User: The target is antitermination protein Q from Xenorhabdus.

Target sequence: MDKPKLAWVLYCYAHSLDYRYQVEICEYLWGGFLAGQTNRRLSIKVSTRLKGLVWLAVQQRAKGCRSENFLSYTRSELASLTGVSLYNWKNNYAAHWIALVELCENMDREALQDIIRLRIKQKSDHDL

Starting minibinder: MKTKLEQLVDAALAYLGFRDNGEPEIPEDSEIPRDWTLEQYGEEFKRLVKEVLEEVEAKALLQ

Computed backbone of the complex, before any changes:
């Protein structure tokens, strides 16, 4: 089980407040976000704001992992927290936000599947 | 009979199966009840994450 997936599970499911897990998770997701881009030019201002949005996407997913009463951030809340108008949000951030949310969903599923794979490894290893 | 790690794997399968597919996947040899709610499977998974993976992480940090 790799280090970012362990950090994800401990943050989301063990309620760990260690900031090192937060850094590991955000670096992993930002790298995945950049790898998914088709070689575009993000301005420094947009890039900086998107890095802040990675954390918000993680928080949104973690609340969902912990509770049935999960509430997604609204567009108005996200624009306000990012410091941009709703018009600017729609045109320059909304698609990227959706991509960040999807990356978090994938990371969560992959992390849980990595735990489950320990069972497959034990089963195929007939040597108890 | 099962180790804590084996219990964690069982809990992950039950929770993920129920969360994503609507039915818990529980091995025949598991002691996890078959009639829990999603919340109950989630709480057991969280408990085992804390007991098992926090210990593993603590050892890795000492290296």
């Amino acid at each position: 089980m790799d280090k970012p997936k362990l950090a994800w599970v401990l943050y989301c499911y063990a309620h760990s407040l260690d900031y090192r897990y937060q850094v590991e998770i955000c670096e992993y997701l930002w790298g995945g976000f950049l790898a998914g881009q088709t070689n575009r030019r993000l301005s420094i201002k947009v890039s900086t704001r998107l890095k802040g949005l990675v954390w918000l996407a993680v928080q949104q997913r973690a609340k969902g992992c912990r509770s049935e009463n999960f509430l997604s951030y609204t567009r108005s809340e996200l624009a306000s927290l990012t410091g941009v108008s709703l018009y600017n949000w729609k045109n320059n951030y909304a698609a990227h936000w959706i991509a960040l949310v999807e990356l978090c969903e994938n990371m969560d599923r992959e992390a849980l599947q990595d735990i489950i794979r320990l069972r497959i490894k034990q089963k195929s290893d007939h040597d108890l | 009979m099962k180790t804590k790690l084996e219990q964690l794997v069982d809990a992950a399968l039950a929770y993920l199966g129920f969360r994503d597919n609507g039915e818990p996947e529980i091995p025949e040899d598991s002691e996890i009840p078959r009639d829990w709610t999603l919340e109950q499977y989630g709480e057991e998974f969280k408990r085992l994450v804390k007991e098992v993976l926090e210990e593993v992480e603590a050892k890795a940090l000492l290296q």

Expert: Every structure and binding outcome here is computed, and none comes from a measurement.

User: R19, in binder helix 1, hydrogen-bonds to target Y13 and forms a salt bridge with D108, close to the like-charged R61. Might the R19N variant be expected to bind more poorly?

Expert: Yes, far poorer binding is expected, and no reliable pose emerges. Asparagine is short and neutral, so it probably gives up the pairing with D108, a loss that relief from R61 does not repay.

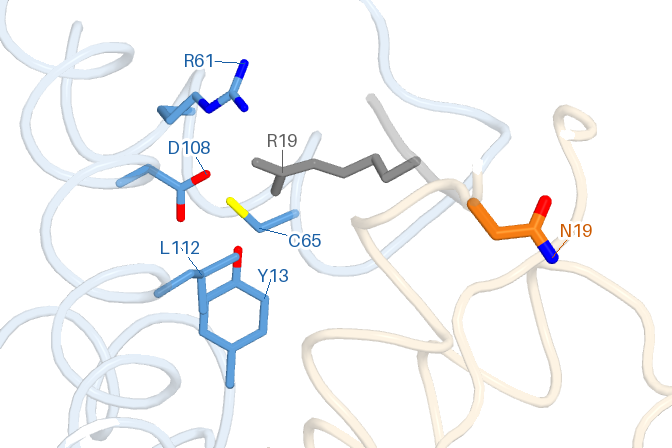
R19N laid onto the parent's pose, with the old side chain gray, the new one orange and target residues, including Y13, R61 and D108, blue. Throughout, dashed lines are the polar contacts of just the one model drawn; a bond that most other predictions lack is treated as absent in the text.

User: D20, next along the binder, only grazes target R109. Is the D20E variant predicted to be worse at binding than the parent?

Expert: No, it is predicted to be better. E20 forms a salt bridge with R109, presumably because the extra methylene brings the same negative charge within reach. This variant becomes the parent.

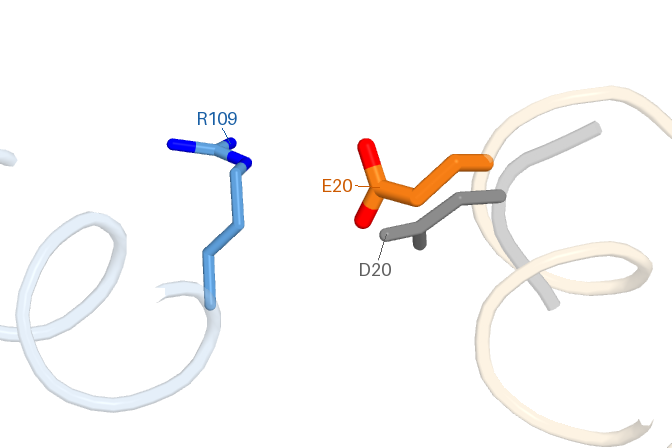
D20E beside target R109.

User: I'm deciding whether to order V49W. This helix 2 valine rests against target V9 and Y13. Should the variant bind better or worse than the parent?

Expert: Worse; predicted binding drops. The binder cannot be placed with confidence, and a likely reason is that tryptophan is too bulky for a space that suits valine.

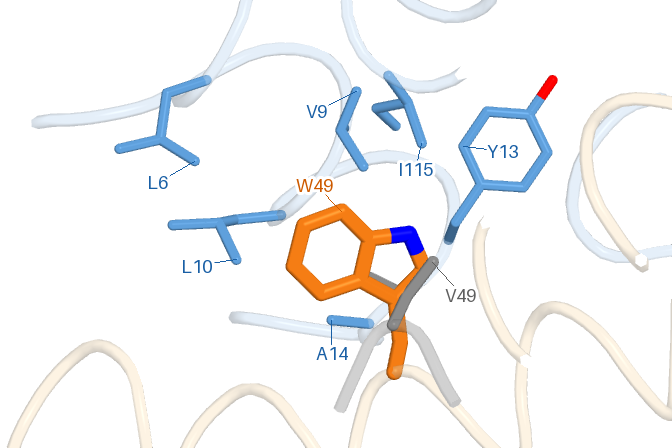
V49W among target residues including V9, Y13 and A14.

User: L13, in helix 1, contacts target I116. Where does the L13A variant land relative to the parent?

Expert: Above it in predicted binding, so L13A is carried forward with D20E. Alanine still contacts I116. A small side chain seems sufficient here, though the contacts don't explain the gain.

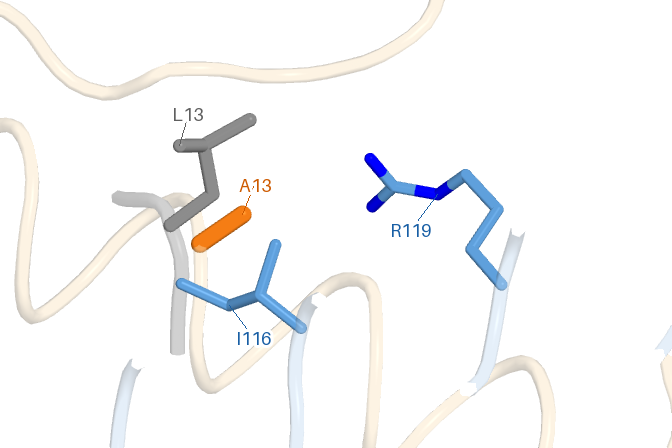
L13A with target I116 and R119.

User: E57, in helix 2, lies against target Y21 and hydrogen-bonds to it. Might the E57G variant be expected to bind more poorly?

Expert: No; it is expected to bind far better. G57 itself only brushes target L6, L10 and Y21, but the backbone of binder A58 now hydrogen-bonds to Y21, and binder L61 gains contact with target L6 and A7. Removing the side chain may let the end of the helix settle closer to the target. E57G joins the parent.

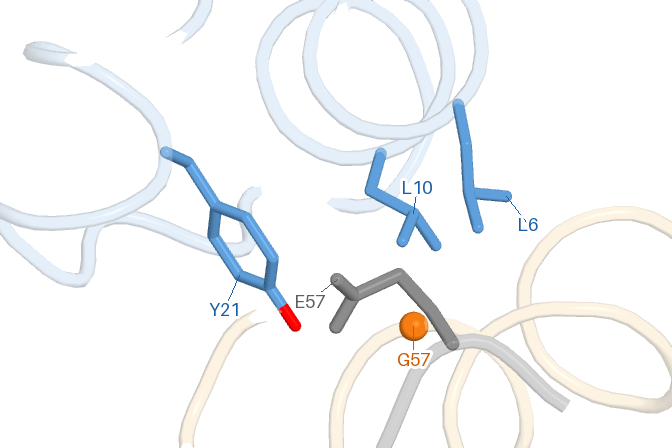
E57G with target L6, L10 and Y21.

User: I32 sits in a binder loop and makes no consistent contact with the target. Is the I32V variant predicted to be worse than the parent?

Expert: No, it is modelled as equivalent. V32 also stays off the target, which probably explains the tolerance. Binder A12 picks up target I116 without evident benefit, and the parent keeps I32.

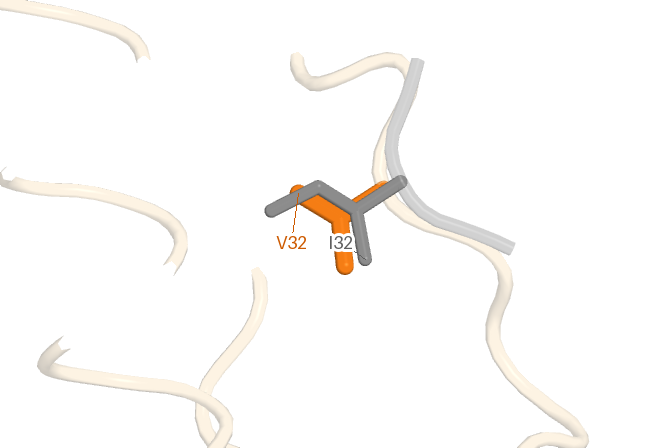
I32V, with no target residue near enough to draw.

User: I'm considering A12K, which replaces a helix 1 alanine lying against target I115. Should it bind better or worse than the parent?

Expert: Worse; predicted binding drops sharply, leaving no dependable pose. A long, charged lysine probably finds neither room nor enough water against this hydrophobic part of the target.

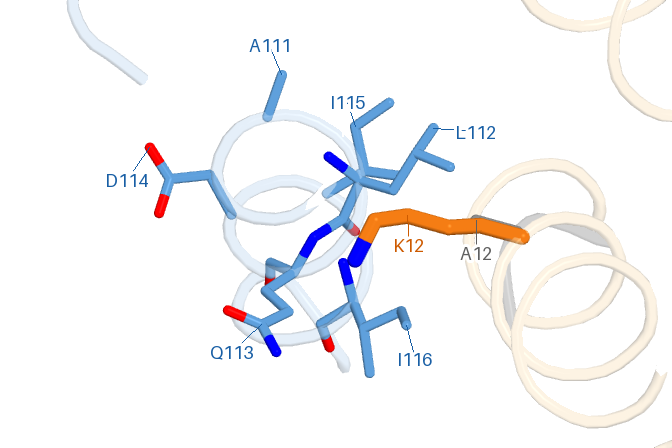
A12K laid onto the parent's pose, near target L112, I115 and I116.

User: D10, in helix 1, forms a salt bridge with target R119. Where does D10N land relative to the parent?

Expert: On par in the predictions. N10 hydrogen-bonds to R119, suggesting that a neutral polar partner serves about as well as a charged one here. The parent keeps D10.

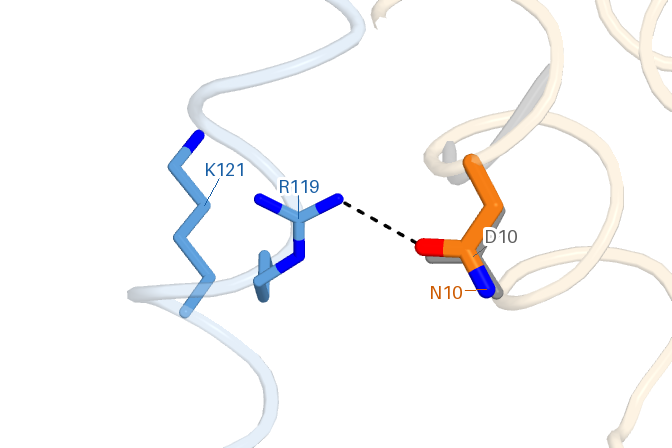
D10N with target R119 and K121.

User: Y15, in helix 1, nestles against target Y13 and L112. Might Y15A be expected to bind more poorly?

Expert: Yes, much poorer binding is expected. A15 has no lasting contact with the target, and the pose shifts. Binder R19 and V49 lose their interactions with target Y13, while binder L53 moves from target L6 to L10. New contacts, from binder A12 to target I116 and binder L61 to target M1, don't compensate. The ring likely both fills space and holds the binder in register.

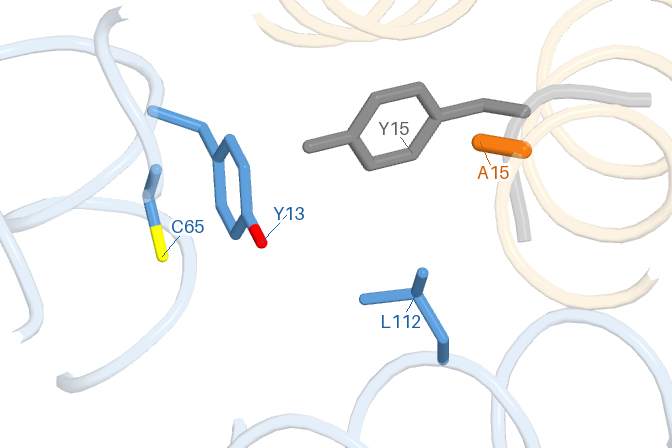
Y15A with target Y13, C65 and L112.

User: A60, late in helix 2, just skims target K3 and L6. Is A60L predicted to be worse than the parent?

Expert: No, its computed binding is equivalent. Leucine makes the same glancing contacts, so the added bulk apparently finds nothing to fill. A60 stays.

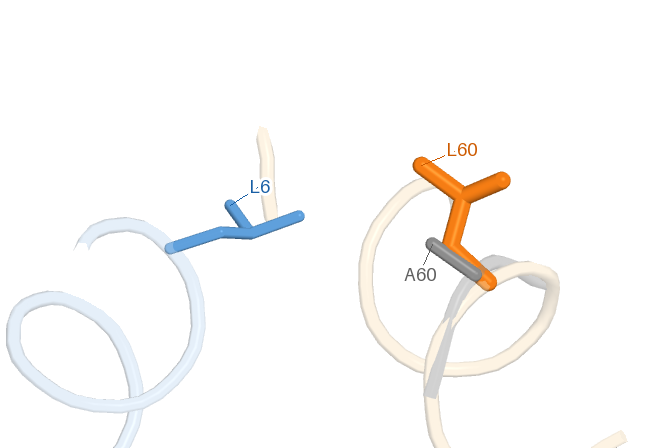
A60L beside target L6.

User: Binder L62, in the terminal loop, touches target D18, R20 and Y21, and its backbone hydrogen-bonds to R20. If I order L62N, should I expect better or worse binding than the parent's?

Expert: Neither; expect about the same. N62 hardly reaches R20, and binder L61 trades target K3, L6 and A7 for D18. New backbone hydrogen bonds, from binder G57 to target Y21 and binder A60 to target K3, may offset those losses. The parent is unchanged.

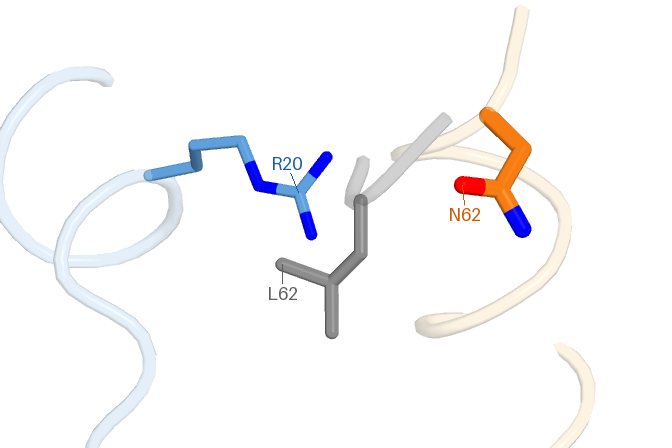
L62N near target R20, with the old binder laid onto the new pose.

User: L16, in helix 1, leans on target L112 and I116. Where does L16F land relative to the parent?

Expert: Level with it in predicted binding. F16 keeps both contacts and adds target R109 and Q113, while binder V9 loses target I115. The site seems to accept either hydrophobic side chain without rewarding the larger, so L16 stays.

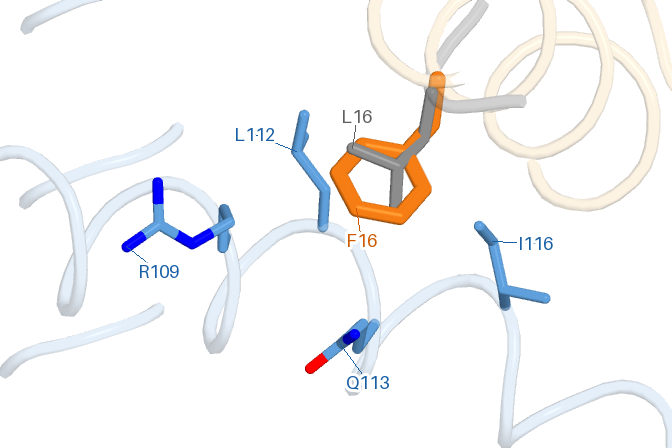
L16F with target R109, L112, Q113 and I116.

User: L53, in helix 2, meets target L6. Might L53I be expected to bind more poorly?

Expert: No; predicted binding is similar, and L53 stays. I53 meets target L10 instead, plausibly an even hydrophobic trade, and contacts near the binder's C-terminus rearrange. Binder R19 also loses its hydrogen bond to target Y13, which suggests that this bond is dispensable.

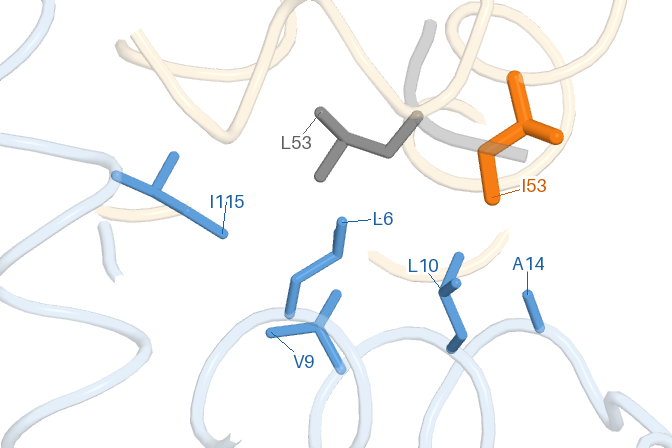
L53I among target residues including L6, V9 and L10.

User: F45, in helix 2, sits against target Y13, L112 and I115. Is F45R predicted to be worse than the parent?

Expert: Yes, it is predicted to be far worse, with no trustworthy pose. Arginine would put a charge into a hydrophobic cluster, and probably cannot stand in for a ring that bridges two target helices.

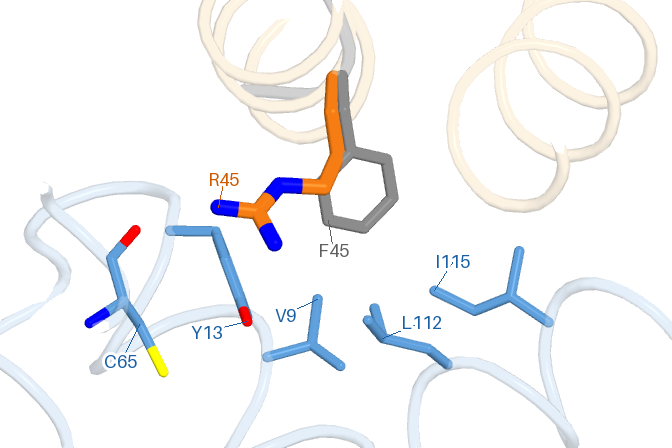
F45R laid onto the parent's pose, near target Y13, L112 and I115.

User: I'm weighing K50N, at a helix 2 lysine that touches target A14. Should it bind better or worse than the parent?

Expert: Worse; modelled binding drops. N50 still touches A14, but binder A58 loses its hydrogen bond to target Y21, and binder L61 loses target E24. Asparagine is less suited to helices than lysine and may unsettle helix 2, though the local contact doesn't explain the drop.

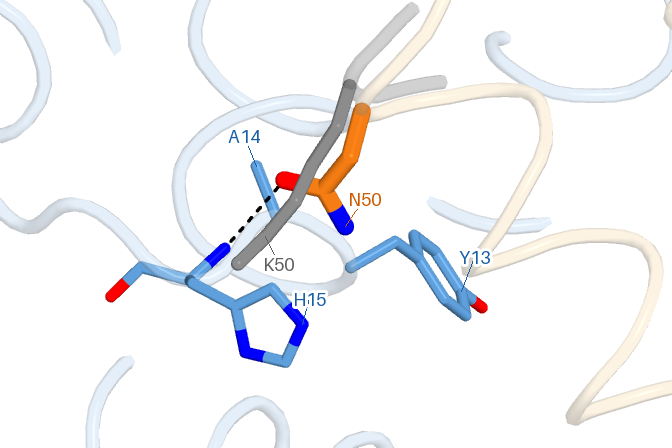
K50N with target Y13, A14 and H15.

User: D29, in a binder loop, has no persistent contact with the target. Where does D29S land relative to the parent?

Expert: On par, as predicted, so it isn't carried forward. S29 likewise has no regular target partner, which probably explains the result. The hydrogen bond from binder A58 to target Y21 disappears here too, at no apparent cost.

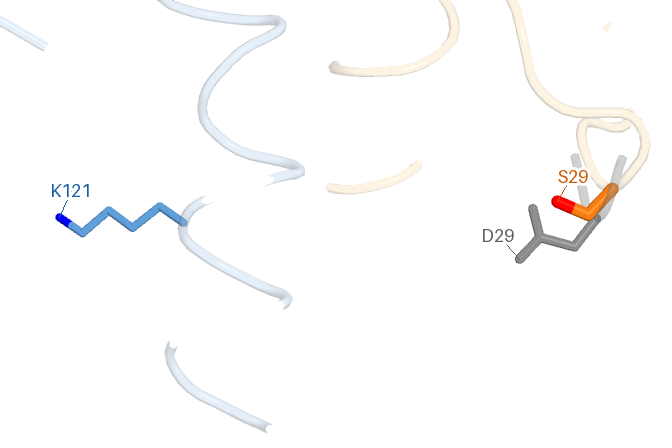
D29S with target K121.

User: Which design ranks highest overall?

Expert: The one combining D20E, L13A and E57G. It is predicted to bind far better than the start, with a confidently modelled interface.

Its sequence: MKTKLEQLVDAAAAYLGFRENGEPEIPEDSEIPRDWTLEQYGEEFKRLVKEVLEEVGAKALLQ

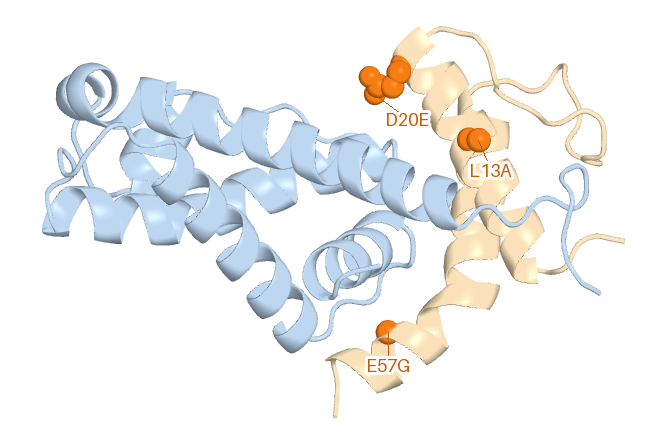
The whole final complex, with the target pale blue, the binder pale orange and the side chains that differ from the start as orange spheres.

User: What does this target want from a binder?

Expert: The predictions favor hydrophobic cover over target Y13, L112, I115 and I116. On the binder, that means the aromatic rings of Y15 and F45, leucine or phenylalanine at 16, a compact valine at 49, and alanines at 12 and 13. Binder L8 and V9 also touch this surface, though neither is varied. Further along helix 2, lysine is favored over asparagine at 50, and leucine or isoleucine serves at 53.

Among the binder's polar positions, the predictions favor arginine at 19, facing target D108, and accept aspartate or asparagine at 10, facing target R119. Glutamate is preferred to aspartate at 20, although its salt bridge with target R109 is not a steady feature of the final model. Glycine is strongly preferred to glutamate at 57, apparently letting binder L61 and L62 lie along the target around Y21.

The replacements to avoid are those that put a long, positive side chain at 12 or 45, crowd position 49, remove the ring at 15, or exchange R19 for a short, neutral residue. The loop replacements at 29, 32 and 62, like extra bulk at 60, make little predicted difference.